The target is an N-acetyltransferase domain-containing protein, and the binder is an 80-residue minibinder. The site spans helices, strands and loops of the target, mixing hydrophobic patches with polar and positively charged side chains.

Target sequence: MTIAPDGRPLIGDHVRLDRFVADDIEALYAAIDDARVYAAGFGGGPGGRPAGVDEMRARWQQAAPQRVAYVVRLARDSELGAGGTVVGTTSLGDVDLANEAVHLGWTGYAPAVWGTVVNPACKFLMLQHAFEDCGFTRVKIQTSLVNTRSQAAIAKLGATREGVLRRHIKQPDGTWRDTVVFSILADEWPDVRKGLLSRIS

Starting binder sequence: KVTADQFLIRLNRALDANPDVDDVDVNSDSGDFDVDELVDMLRQLFPDLSEEEAREALRDLIRRRRADDGDDLDDAAADQ

This is the structural model for those sequences.
């Protein structure tokens, strides 16, 4: 039986994921309003960087009914920062209960936590929630065809490359994005879970 | 006219051609790694960046490329 994500907190040793609410916009903006974040591809790339916090708020308000977004907080004081500090966002969306499928995406982090345990810890909590709590059979993860680093990171999770969606998304700069689609299946989750645990321990 | 995709393609090609580079001195021209061109592309994409800020941003993007678990993975389900 597959149920939709309910937005309950997802708590781990390194991070906690709380359902994103309007009051989180200023902290998220402070964490990710940075050229590096959008140059790396978040938000549709450089042209998608909001002009200010009010524009970011408006975009999240329009998108809020379409997904269960989480704010990413450090779970405890560490060399990365004080516990409770917002360091990024990630979401579950495109929920298809009839086909038991969900998309994991809309993910971005503050540059200060790039290359740290934060991303694999978030992936662990999100995938555990999707497969174990919600009972989804399939989690889709996707990225731009030109983003070979992101493709490599998704493949490293143990996700299977399924193909390319041609002219999938018009980007803010007017160009077309081709998208590479990957998936993780529920019967693959035990091996993916083991790999993620070894990276975050 | 520089696009987001052109920047990522150029950056990834440069890094793939130089797999042994652990760090790039973004304050100097390395010859085999065209830092100045990538910096110029970043400044066209983000006109508010100074040259120094663009070089620092490039260094961080390179470091993220080298790390197994860089963030950002996707925004691909893209706001409809």
């Amino acid at each position: 039986m597959t149920i939709a994500p309910d937005g309950r907190p997802l708590i781990g040793d390194h991070v906690r994921l709380d359902r994103f609410v309007a009051d989180d916009i200023e902290a998220l903006y402070a964490a990710i309003d940075d050229a590096r974040v959008y140059a790396a591809g978040f938000g549709g790339g450089p042209g998608g960087r909001p002009a200010g916090v009010d524009e970011m708020r408006a975009r999240w308000q329009q998108a809020a009914p379409q997904r269960v977004a989480y704010v990413v907080r450090l779970a405890r004081d560490s060399e990365l920062g004080a516990g409770g500090t917002v360091v990024g966002t990630t979401s579950l969306g495109d929920v298809d209960l009839a086909n038991e499928a969900v998309h994991l995406g809309w993910t971005g982090y503050a540059p200060a936590v790039w290359g740290t345990v934060v991303n694999p810890a978030c992936k662990f909590l999100m995938l555990q929630h999707a497969f174990e709590d919600c009972g989804f059979t399939r989690v889709k993860i996707q990225t731009s065809l030109v983003n070979t680093r992101s493709q490599a990171a998704i493949a490293k999770l143990g996700a299977t490359r399924e193909g390319v969606l041609r002219r999938h998304i018009k980007q803010p700069d007017g160009t077309w994005r081709d998208t590479v689609v990957f998936s993780i299946l529920a019967d693959e989750w035990p091996d993916v879970r083991k790999g993620l645990l070894s990276r975050i321990s | 006219k520089v696009t987001a995709d052109q920047f990522l393609i150029r950056l990834n090609r440069a890094l793939d051609a130089n797999p042994d580079v652990d760090d790039v001195d973004v304050n100097s021209d390395s010859g085999d790694f065209d830092v100045d061109e990538l910096v110029d592309m970043l400044r066209q994409l983000f006109p508010d960046l100074s040259e120094e800020e663009a070089r620092e941003a490039l260094r961080d993007l390179i470091r993220r490329r080298r790390a197994d678990d860089g963030d950002d993975l996707d925004d691909a389900a893209a706001d409809q």

All structures and binding effects here are computed, and none has been measured. Every mutation is in the binder, and each design is built on and compared with the best design so far.

What happens with D5T, in helix 1, where the aspartate rests against target V146 and hydrogen-bonds to Q171? The calculation disfavors it, so D5 stays. No reliable pose emerges, but the branched, neutral threonine may be a poorer partner for Q171.

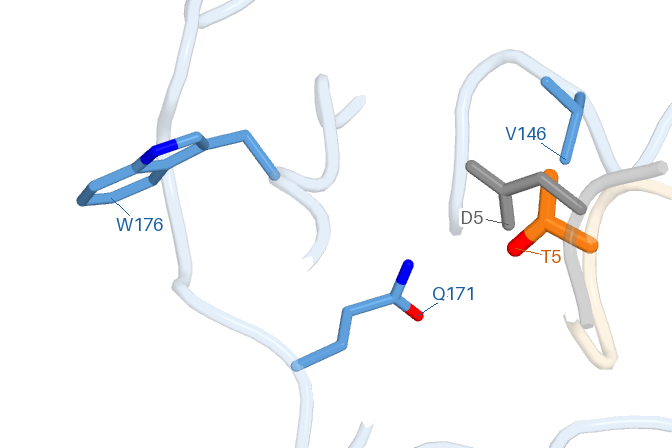
D5T overlaid on the earlier pose, with the old side chain in gray, the new one in orange and target V146, Q171 and W176 in blue. Only one of the repeated predictions is pictured each time, with dashes for its possible hydrogen bonds; the description keeps to bonds found in a majority of the models.

How does L45I fare in helix 2, where the leucine lies against target P46? It is expected to reduce affinity and is dropped. The binder cannot be placed with confidence, though branching closer to the backbone could spoil the fit against the proline.

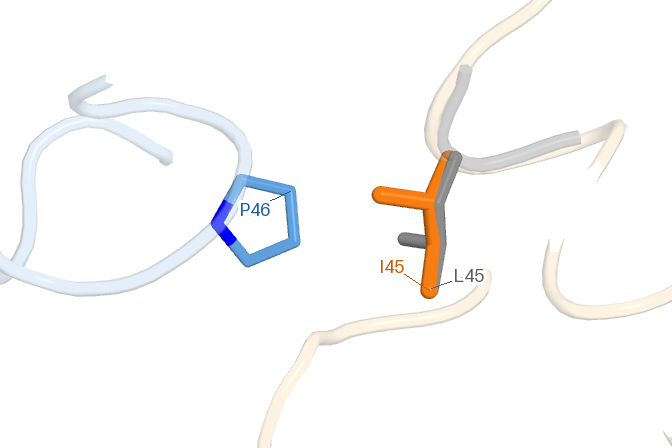
L45I beside target P46.

What about D74K, in the binder's C-terminal loop, where the aspartate only grazes target L104 to T107, I141 to T143 and S150? This design is disfavored by the calculation and set aside. Its pose is uncertain, but a long, positive side chain may be unwelcome at a site with several basic residues.

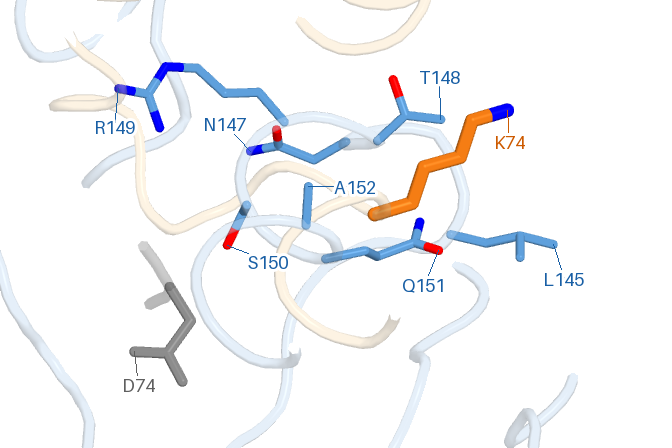
D74K overlaid on the earlier pose, with target residues including N147, T148, R149 and S150.

What does L45I+D68N do, changing both the leucine on target P46 and a loop aspartate that forms a salt bridge with target K156? The pair is expected to reduce affinity, and the starting design stands. There is no dependable pose. Asparagine lacks the charge for a salt bridge, but L45I is disfavored alone, so the effect of D68N is unknown.

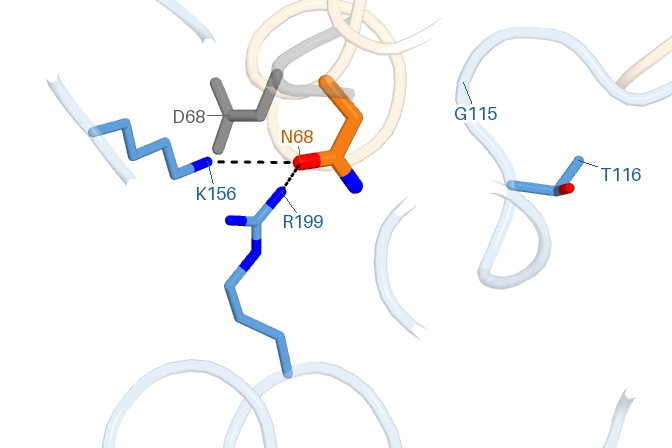
D68N with target G115, T116, K156 and R199.

How does D74T compare, putting a small neutral residue where the aspartate lightly contacts the target around G105 and Q142? The calculation disfavors it, and D74 remains. No convincing pose results. Since lysine and threonine both lose ground, the negative charge itself may matter.

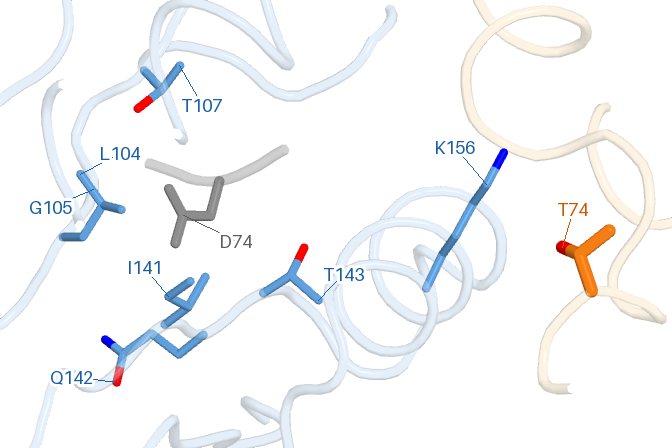
D74T overlaid on the earlier pose, with target residues including G105, T107, Q142 and T143.

What comes of R64A+D79H? In helix 3, R64 lies against target W114 and makes a backbone hydrogen bond to target R149, close to its like charge, while D79 in the loop forms a salt bridge with target R67. The pair is favored by the calculation and becomes the best design so far. A64 still meets W114, and H79 just brushes target I169 and K170. The pose shifts, bringing binder L61 onto target A39 and letting binder R65 hydrogen-bond to the backbone of target A40. Relief of charge repulsion is a plausible reason, although neither mutation is tested alone.

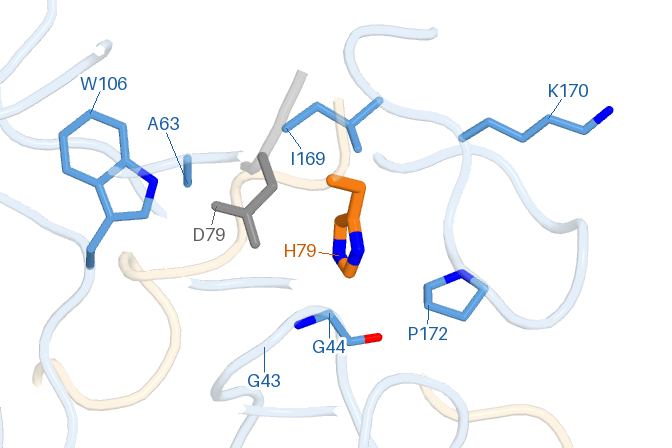
D79H with target residues including W106, I169, K170 and P172.

What is the effect of R65F in helix 3, where the arginine hydrogen-bonds to target N147 and the A40 backbone and leans on R149? It is expected to enhance affinity and is carried forward. F65 sits against A40 and R149. Binder L73 and D74 gain hydrogen bonds to the backbones of target F42 and S144, respectively, while binder L61 leaves target A39. The ring probably covers this patch without setting another positive charge beside R149.

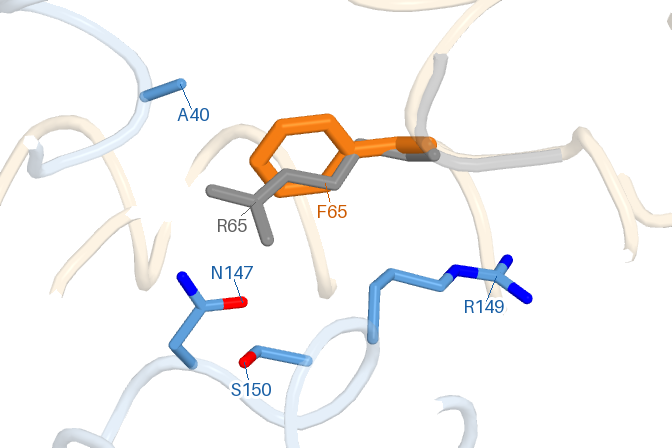
R65F with target A40, N147, R149 and S150.

What happens with L61Y, where the helix 3 leucine nestles among target R36, A40 and W114? The calculation strongly disfavors it, so L61 is kept. No trustworthy pose is available, but tyrosine may be too large or too polar for this space.

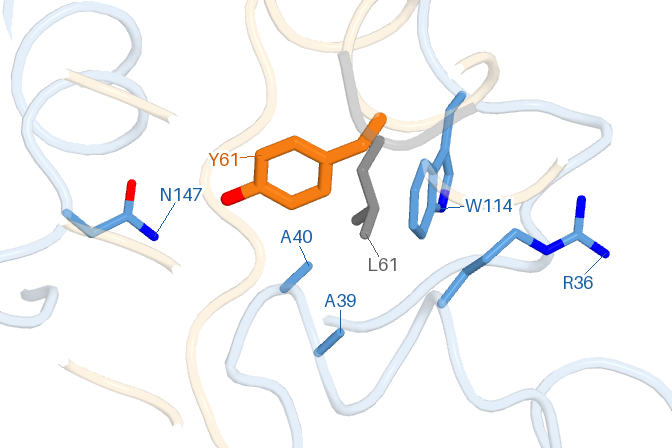
L61Y with target R36, A39, A40, W114 and N147.

How does A4I fare in helix 1, where the alanine touches target P46 and its backbone hydrogen-bonds to target D173? Predicted affinity is essentially unchanged, and the mutation is not retained. I4 reaches target A39, G45 and P46, and binder F7 and N12 gain contacts, but binder L61 and L73 lose packing against target R36 and A40, respectively. The gains and losses may cancel.

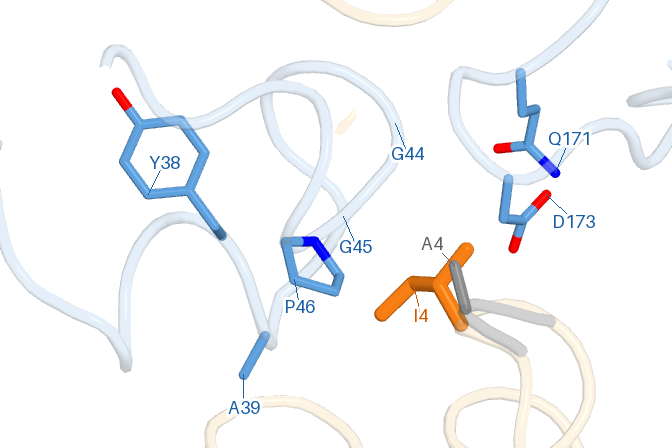
A4I with target residues including A39, G45, P46 and D173.

What about N12F+L61Y, replacing a helix 1 asparagine that hydrogen-bonds to target T148 along with the leucine on target R36, A40 and W114? This design is expected to reduce affinity sharply and is discarded. Its pose is unresolved. Phenylalanine cannot make the side-chain hydrogen bond, but L61Y alone could account for the result.

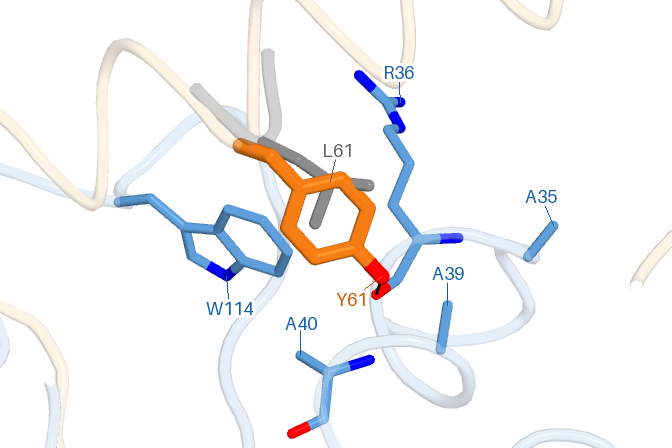
L61Y with target A35, R36, A39, A40 and W114.

What does A4G do to the alanine's spot in helix 1, against target P46 and hydrogen-bonded to D173? It is favored by the calculation and joins the best design so far. G4 hardly contacts either residue, and the C-terminal loop rearranges. The salt bridge to target K156 passes from binder D68 to D69. Binder L73 trades its backbone hydrogen bond with target F42 for bonds to T143 and S150, and binder D74 loses its bond to T143. The local contacts do not explain the gain, though a more flexible backbone might let the binder settle differently.

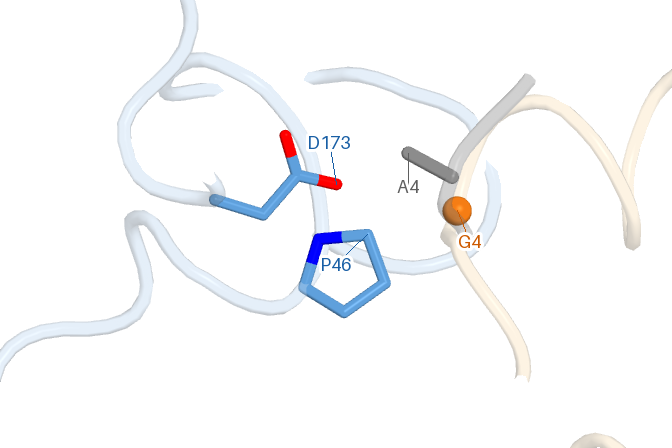
A4G beside target P46 and D173.

What follows from A64Y+D71P, with the helix 3 alanine resting on target W114 and the loop aspartate on target Y109 and N119? The calculation shows no real preference, so neither is adopted. Y64 stays on W114, while P71 meets target R149 and S150 and makes a backbone hydrogen bond to S150. Binder N12, L15 and D16 also engage R149. Losses may offset this, including the salt bridge from binder D69 to target K156 and the hydrogen bond from binder D72 to target N119.

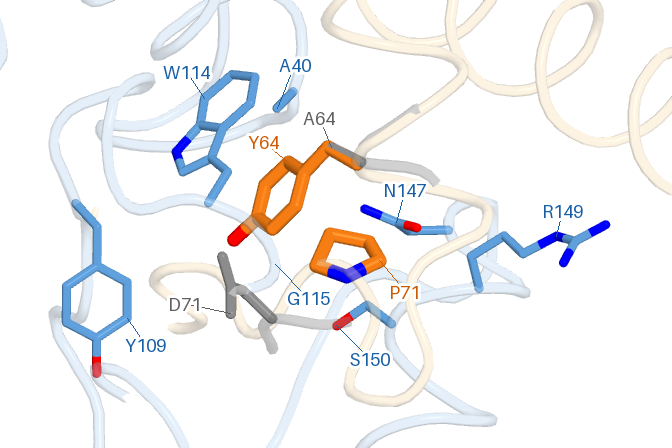
A64Y+D71P with target residues including Y109, W114, R149 and S150.

How does D5G+F65L compare, altering the helix 1 aspartate at target V146 and Q171 and the helix 3 ring on target A40 and R149? It is strongly disfavored by the calculation and is dropped. G5 loses the Q171 hydrogen bond and only skims V146, while L65 keeps R149 but not A40. Binder L73 and D74 lose hydrogen bonds too. Either mutation could be responsible, though the D5T result also suggests that the aspartate matters.

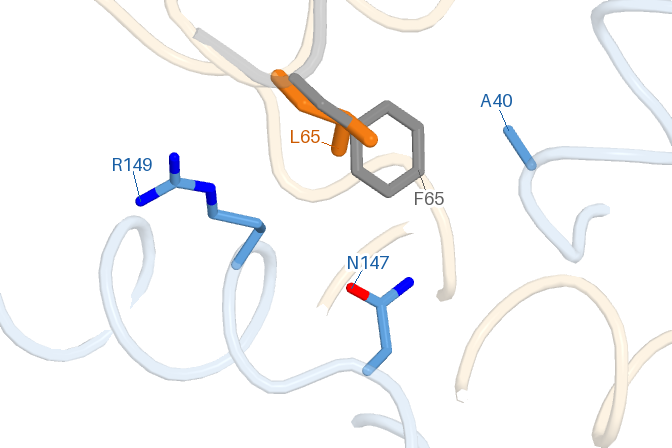
F65L with target A40, N147 and R149.

What happens with A57L+L61I in helix 3, where the alanine touches target R36 and the leucine touches R36, A40 and W114? The pair is expected to reduce affinity greatly, and neither is kept. L57 adds contact with target A35, but I61 makes only glancing contact with target R36, A39 and W114. Binder F46 loses target R49, and binder D71 and D72 lose target N119. Together with L61Y, this suggests that leucine's shape suits position 61, although A57L may contribute.

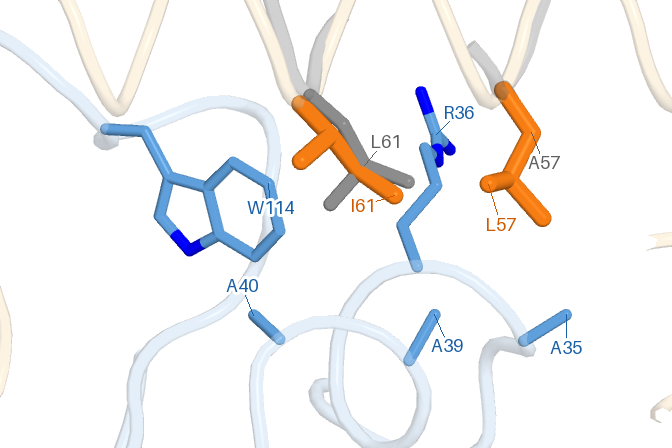
A57L+L61I with target A35, R36, A39, A40 and W114.

What about H79Y, near the end of the loop, where the histidine now has no persistent contact with the target? The calculation rates it about the same, so H79 stays. Y79 merely grazes target R59, W60 and W106, probably too lightly to matter.

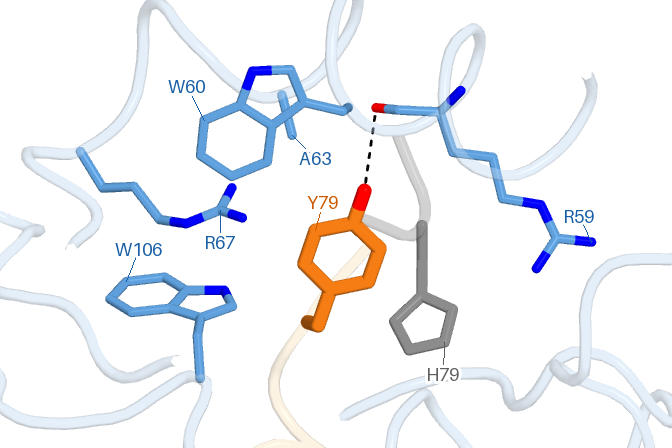
H79Y with target residues including R59, W60 and W106, the old binder overlaid on the new pose.

What is the effect of F46L+A57I? F46, in the loop after helix 2, spreads across target A35, Y38, A39, P46 and R49, while A57 in helix 3 touches target R36. The calculation disfavors the pair, and it is not carried forward. L46 retains only P46, and I57 still meets R36. Binder L49 and L61 lose their packing on A35 and R36, respectively. Leucine likely covers less of the patch than the ring does, but the bulkier I57 could also disturb the fit.

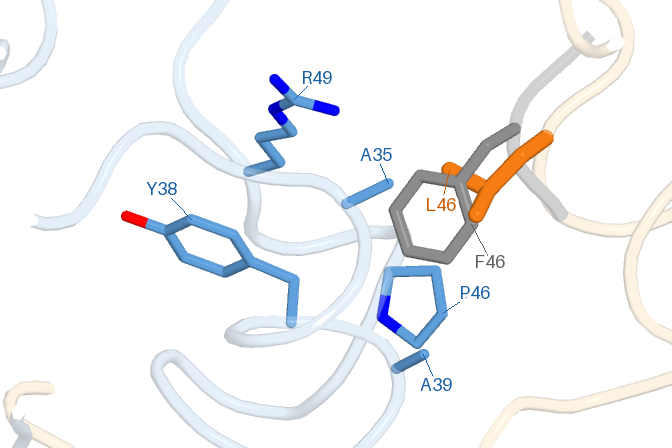
F46L with target A35, Y38, A39, P46 and R49.

The best design overall carries A4G+R64A+R65F+D79H. The calculation strongly favors it over the start and predicts its interface with confidence.

Final binder sequence: KVTGDQFLIRLNRALDANPDVDDVDVNSDSGDFDVDELVDMLRQLFPDLSEEEAREALRDLIRAFRADDGDDLDDAAAHQ

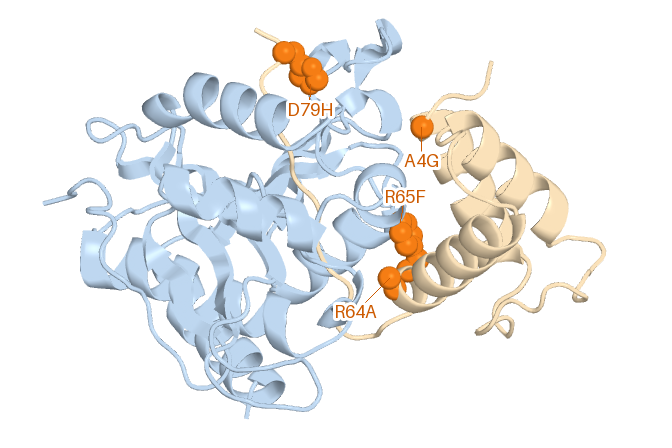
The final complex, with the target in pale blue, the binder in pale orange and the side chains that differ from the start as orange spheres.

What does this target want from a binder? The predictions favor closely fitted hydrophobic side chains: phenylalanine at binder position 46 across the target patch around Y38 and P46, leucine at 45 against P46, leucine at 61 among R36, A40 and W114, and phenylalanine at 65 on A40 and R149. Near target R149 they favor uncharged residues at binder positions 64 and 65, with the evidence clearest for 65.

They also favor keeping the polar contacts. In helix 1, binder D5 and N12 hydrogen-bond to target Q171 and T148, respectively. In the final model's acidic loop, binder D69 pairs with target K156 and R199, binder D72 with K123, and binder D74 with R177. Glycine is preferred at binder position 4, while histidine and tyrosine do about equally well at 79.

The calculations argue against removing the charge at binder positions 5 or 74, and against isoleucine at 45 or tyrosine at 61. Isoleucine at 61 and leucine at 46 or 65 also look unfavorable, though each appears only alongside another mutation.